# Exploring a minibinder's interface with a DUF6933 protein

The starting design is a 63-residue minibinder that lays two of its three helices against a DUF6933 domain-containing protein from Bacillales.

Target sequence: MITISCTKKLFEVSSFIEEQNDESIDELFKWHANIFRLERKNNLIVINNKTRYGFILFGVKKEHFKRFNEIFINSLVENLRAEGVEDSIISKYVSRIDHIKFAKTNDRSVIGSMVDVVKMTEIIVGKFLPIKEMNIVELNKNNNKCPVVKLNIFPNDYMKETLNNYFGPADLKG

Starting binder: SDQERIDEVARAVGRAQKRFIGVAMDKIIEGTKEIVVYLLRRMGIDVDESLDRIEEIIRREFQ

Predicted starting complex, target first:
């Protein structure tokens, strides 16, 4: 099971049903999400609670929220593959996604990371790369290789290290 | 030191933004500099005397 902590604005737009956060779930299986306006479209930002690894979806609408499990998994897989995560490890992580629970936001530091990623995206789009010309995978790789205020490791590196430690072969775990 | 962190952030963001080469170089450099300044200020680091050095580092990464 995965928990996504959603802002009030995201709950309003999505019609997701709010549930209680389960504190027994490892933070690697917890995410925060928000909706933001850019180029007159609703766009989604999703950030992992543990690693601050994240991705953006541009142009999300009601039909996407009805199929959100599919949209979330497909985007996660595409971005992790582009980072060079092995398919066997991606499959093991995704096998835990049998149900997505939506909860209230509960971590100001993760919220701050979402704000920072949105700001970087706004600068990129506003200065030189409109959404229609954007390679979303390359945008996400860019954002996941930028420093996080409270971490001394890049989100893409931390996510890869964490996934390998959790699901990798026992002899590679040390 | 603050100067070491300024250099680290400018290099990291410059390396990440290099993937967008193929767009007008001046616009990419300005966008990259804006991102570096934003992140350093979020980290509580004063960048006012380092703006030229930040741009110099970014340009070096794009070579």

On the binder's first helix, Val9 and Ala12 meet target Pro147, while Phe20 sits against target Phe128 and Leu129. On its second, Ile35 and Leu39 cover target Met120, and Tyr38 and Arg42 reach target Asp116. Every structure and outcome here is computed, not measured in an experiment.

Each step alters the running best, which is initially the starting design.

## 1. K27E + I35V

True or false: K27E + I35V favors binding? False; it is predicted to disfavor binding. Binder Lys27 only grazes the target, but Ile35 rests on target Met120, Ile123 and Ile124. A shorter valine may cover that patch less well, though the variant has no reliable pose to confirm this.

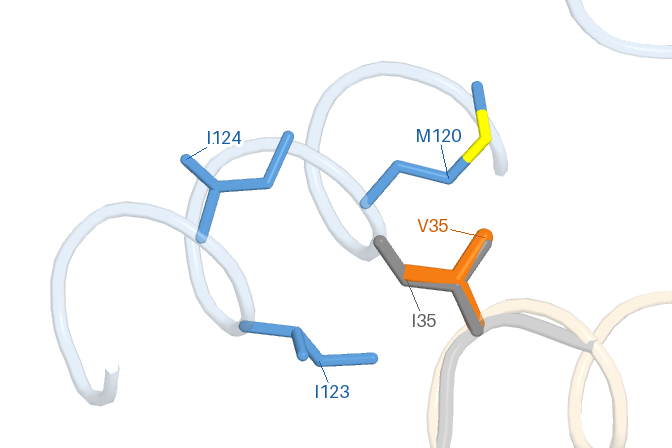
I35V beside target Met120, Ile123 and Ile124, with the old side chain gray, the new one orange and target residues blue. The close-ups each come from a single predicted structure, whose polar contacts are dashed; some don't hold up in repeat predictions, and the text doesn't count them.

## 2. L39R

How does binding shift, if at all, with L39R? Predicted binding shifts sharply downward. Binder Leu39 lies against target Met120, and with arginine there the binder finds no convincing placement. Burying a charge in this greasy spot is the likely cost.

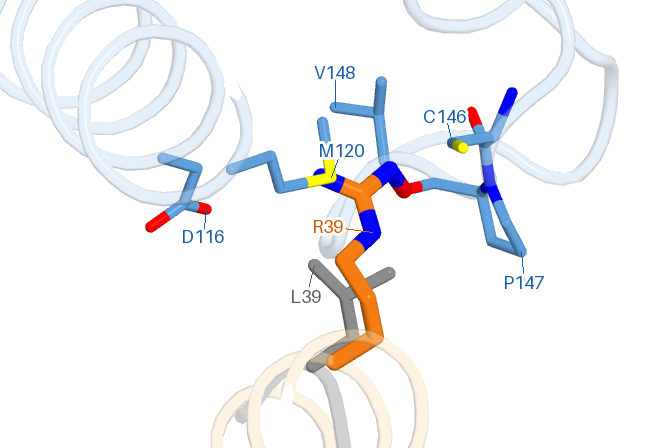
L39R near target Asp116, Met120 and Cys146.

## 3. F20V + Y38V

What's the verdict on F20V + Y38V? Unfavorable, with much weaker predicted binding. Binder Phe20 spans target Phe128, Leu129, Glu138 and Asn142, while Tyr38 hydrogen-bonds to target Asp116. Valine offers neither the reach nor the hydroxyl, so either loss could matter; the new pose is uncertain.

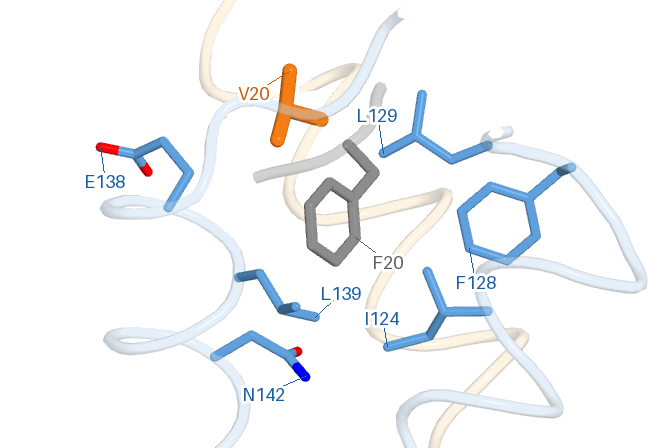
F20V laid onto the earlier pose, near target Phe128, Leu129 and Asn142.

## 4. R19Y + R42Q

R19Y + R42Q beats the running best: agree or disagree? Disagree; it is predicted to bind worse. Binder Arg19 and Arg42 form salt bridges with target Glu138 and Asp116, respectively. The new contacts are unresolved, but neutral replacements cannot keep those charge pairs.

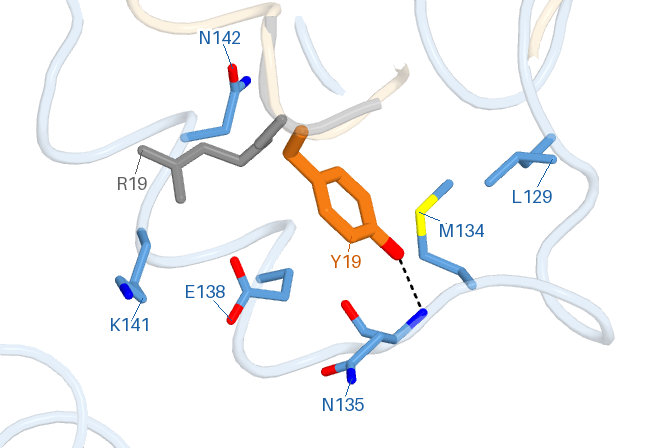
R19Y beside target Glu138, Lys141 and Asn142.

## 5. R19E + K27R + I28T

What is the net effect of R19E + K27R + I28T? A net loss in predicted binding. Glutamate at binder position 19 could repel target Glu138, formerly a partner. The other substitutions sit by target Phe128, and with three changes and no dependable pose, the cause stays open.

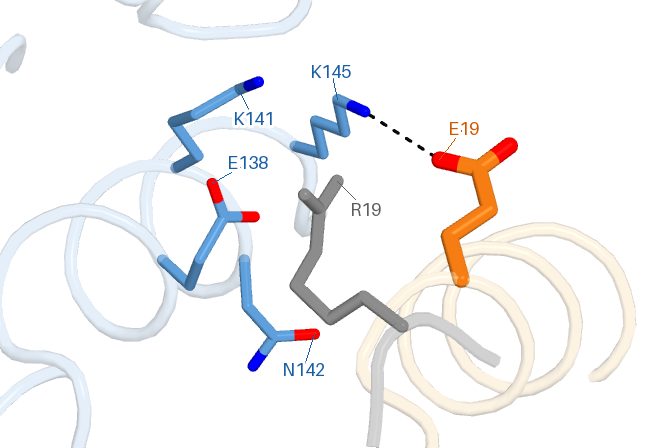
R19E near target Glu138, Lys141 and Lys145.

## 6. F20V + V23I + K27F

Should F20V + V23I + K27F be avoided? Yes, predicted binding drops steeply. All three binder positions border target Phe128, and the variant cannot be placed reliably. Sharing F20V with step 3 makes the lost ring a suspect, although neither step isolates it.

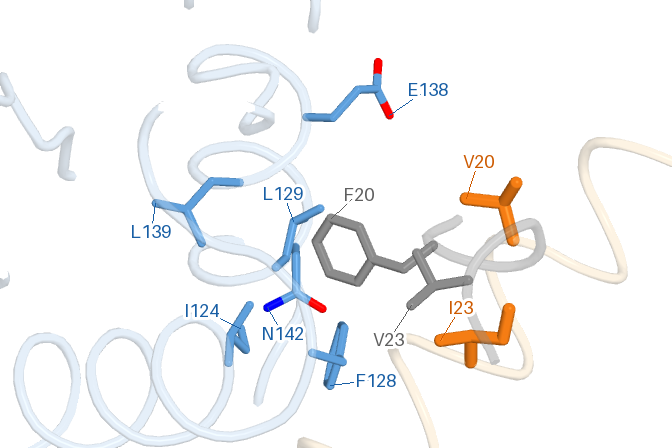
F20V + V23I laid onto the earlier pose, beside target Ile124, Phe128 and Leu129.

## 7. V23L

Is it true that V23L favors binding? No, modelled binding weakens. Binder Val23 touches target Phe128. Leucine is also hydrophobic but longer and differently branched, so shape may be the problem, though its contacts remain uncertain.

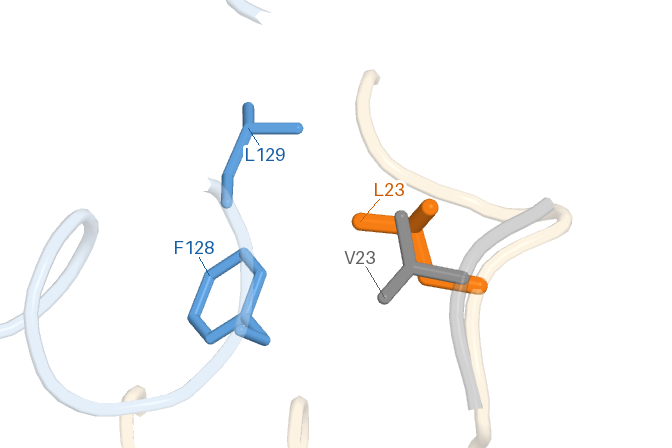
V23L next to target Phe128 and Leu129.

## 8. I28F + R42S

Which way, if any, does I28F + R42S move binding? Far downward, in the prediction. Serine cannot reproduce binder Arg42's salt bridge to target Asp116, and a ring replacing binder Ile28 might crowd target Phe128. No trustworthy pose emerges, and the starting design remains the running best.

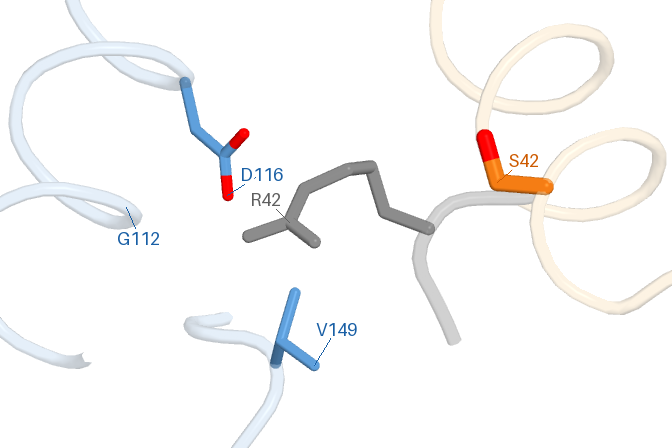
R42S laid onto the earlier pose, near target Gly112, Asp116 and Val149.

## 9. A16P + I28T

What's the binding verdict on A16P + I28T? Favorable: predicted binding is stronger, and this becomes the running best. Binder Pro16 still touches target Asn142, and Thr28 still meets target Phe128. Nearby, target Ile124 trades contact with binder Gln17 for Phe20. Proline often disturbs helices and may reseat this one, but the contacts do not clearly explain the gain.

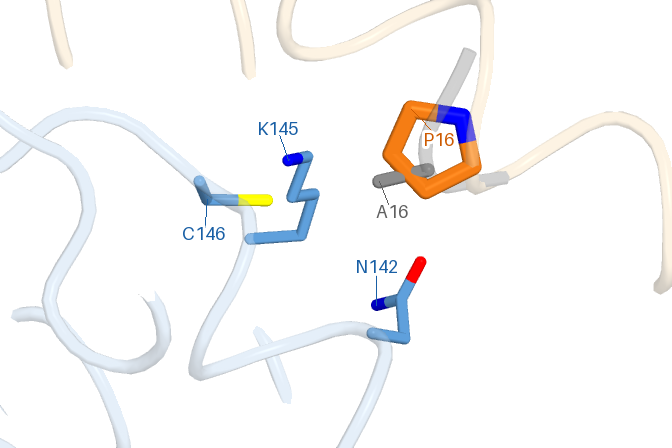
A16P beside target Asn142, Lys145 and Cys146.

## 10. P16N + Q17L + E30D

Would you agree that P16N + Q17L + E30D improves on the running best? Yes, it is predicted to bind better, and all three substitutions carry forward.

Binder Asn16 hydrogen-bonds to the backbone of target Lys145. Leu17 exchanges glutamine's hydrogen bond to target Asn142 for contact with target Ile124 and Phe128, while binder position 30 remains peripheral. Binder Phe20 shifts toward target Met134, and Arg19 loses its salt bridge. The new contacts may outweigh the losses, but no single substitution can take the credit.

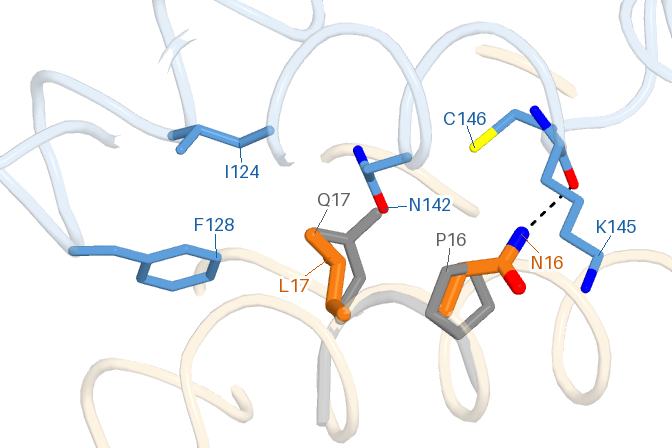
P16N + Q17L among target Ile124, Phe128, Asn142 and Lys145.

## 11. L17N

What does L17N do to binding overall? It brings a predicted net gain and becomes the running best. Binder Asn17 keeps leucine's contact with target Phe128 but leaves Ile124, and binder Asn16 releases target Lys145. Farther away, binder Arg5 gains hydrogen bonds to the backbone of target Val148 and Leu151, and Glu8 meets target Pro147. The benefit may come from how the whole helix settles.

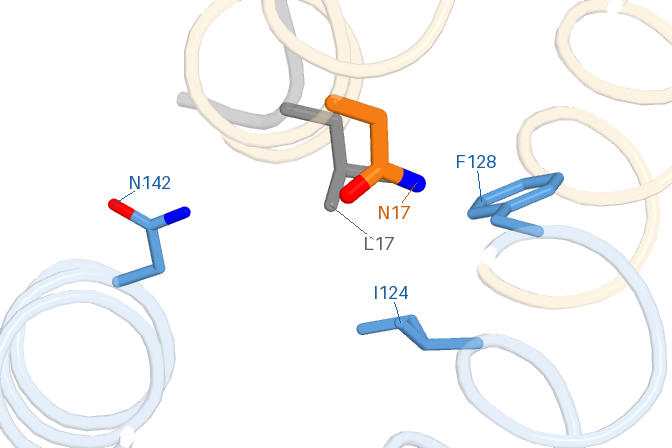
L17N near target Ile124, Phe128 and Asn142.

## 12. Y38H

Should Y38H be avoided? Yes, computed binding drops, so tyrosine stays. Binder His38 retains the hydrogen bond to target Asp116 and contact with Lys119, but no longer nestles against Asp116. Binder Ile35 also loses target Ile124. This suggests that tyrosine's size matters alongside its hydrogen bond.

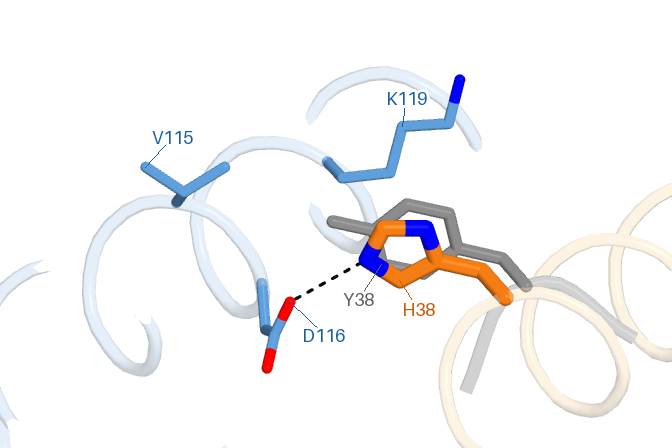
Y38H beside target Val115, Asp116 and Lys119.

## 13. E34L + I35V + L39F

True or false: E34L + I35V + L39F favors binding over the running best? False; it is predicted to disfavor binding strongly. Binder Leu34 forfeits glutamate's salt bridge with target Lys127, Val35 no longer reaches target Ile124, and the bulkier Phe39 adds contact with target Asp116. Binder Arg5's hydrogen bonds vanish too, suggesting that the disturbance spreads to the first helix.

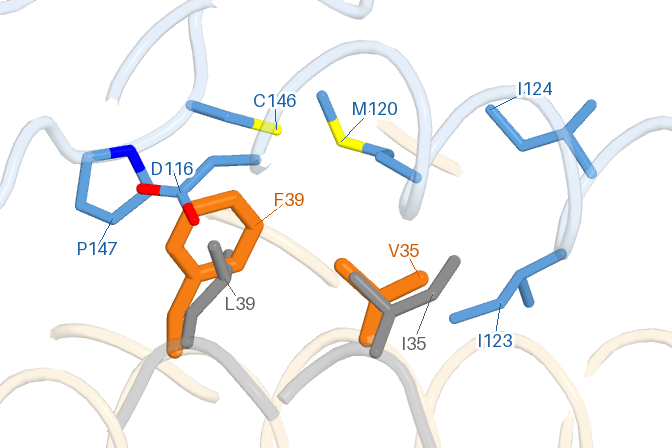
I35V + L39F near target Asp116, Met120, Ile123 and Ile124.

## 14. Q3E + K27R + I58V

How does binding respond to Q3E + K27R + I58V? It shifts far downward in the prediction. Binder Arg27 hydrogen-bonds to the backbone of target Lys127, which lysine only brushed, while binder positions 3 and 58 make no lasting target contact before or after. Binder Glu8 loses target Pro147, and Asn16 loses a backbone hydrogen bond to target Asn142. These modest changes do not explain so large a drop.

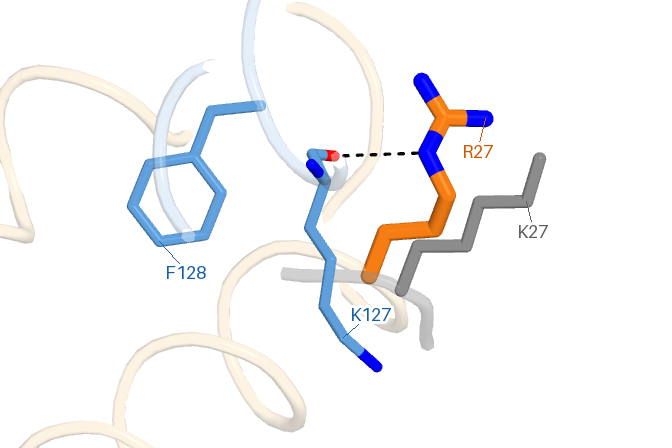
K27R next to target Lys127 and Phe128.

## 15. A12Q + K27R

What's the verdict on A12Q + K27R? Unfavorable: binding is expected to be much weaker. Binder Ala12 fits against target Pro147 and Phe154, whereas Gln12 keeps only Phe154. Neighbouring binder residues Arg5 and Glu8 also lose contacts, which suggests crowding. However, Arg27 again bonds to the backbone of target Lys127 in a much poorer variant, so it may share the blame.

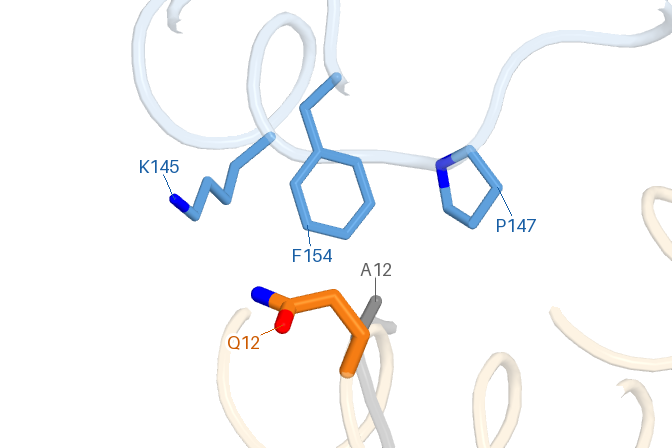
A12Q beside target Lys145, Pro147 and Phe154.

## 16. A12L + N17W + R19S

A12L + N17W + R19S beats the running best: agree or disagree? Disagree; it is predicted to bind far worse. Binder Leu12 trades target Pro147 for Lys145, and Trp17 leaves target Phe128 for Ile124, Leu139 and Asn142. Ser19 gives up the salt bridge to target Glu138 that binder Arg19 makes in the running best. Binder Arg5 and Glu8 also disengage, perhaps because the added bulk displaces their helix.

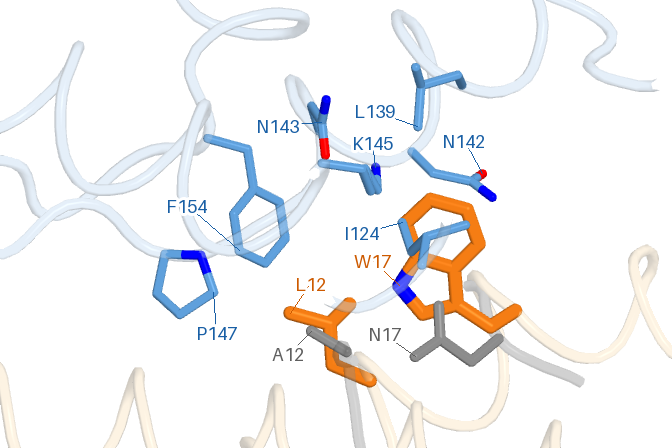
A12L + N17W among target Ile124, Asn142, Lys145, Pro147 and Phe154.

## What this target wants

The overall best is the design from step 11, predicted to bind far better than the start. It carries A16N + Q17N + I28T + E30D.

Final binder: SDQERIDEVARAVGRNNKRFIGVAMDKTIDGTKEIVVYLLRRMGIDVDESLDRIEEIIRREFQ

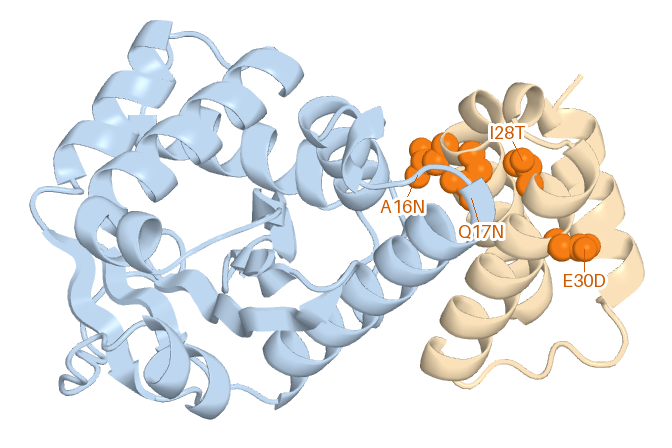
The final complex, with the target pale blue, the binder pale orange and side chains that differ from the start as orange spheres.

The predictions favor a closely fitted hydrophobic centre. Binder Phe20 supplies a ring for target Ile124, Phe128, Leu129 and Met134, with a compact Val23 alongside, while binder Ile35 and Leu39 cover the patch around target Met120.

Around that centre, they favor complementary polar groups: binder Arg19 for target Glu138, Glu34 for target Lys127, and Tyr38 and Arg42 for target Asp116. On the binder's first helix, the preferred combination is a small Ala12 with asparagines at 16 and 17, an arrangement in which Arg5 reaches the target's backbone.

Single substitutions argue against arginine at binder position 39, leucine at 23 and histidine at 38, and for asparagine over leucine at 17. More tentatively, since the evidence comes from combined changes, the predictions discourage shrinking Phe20 or Ile35, enlarging Ala12, putting arginine at 27 and removing the salt bridges.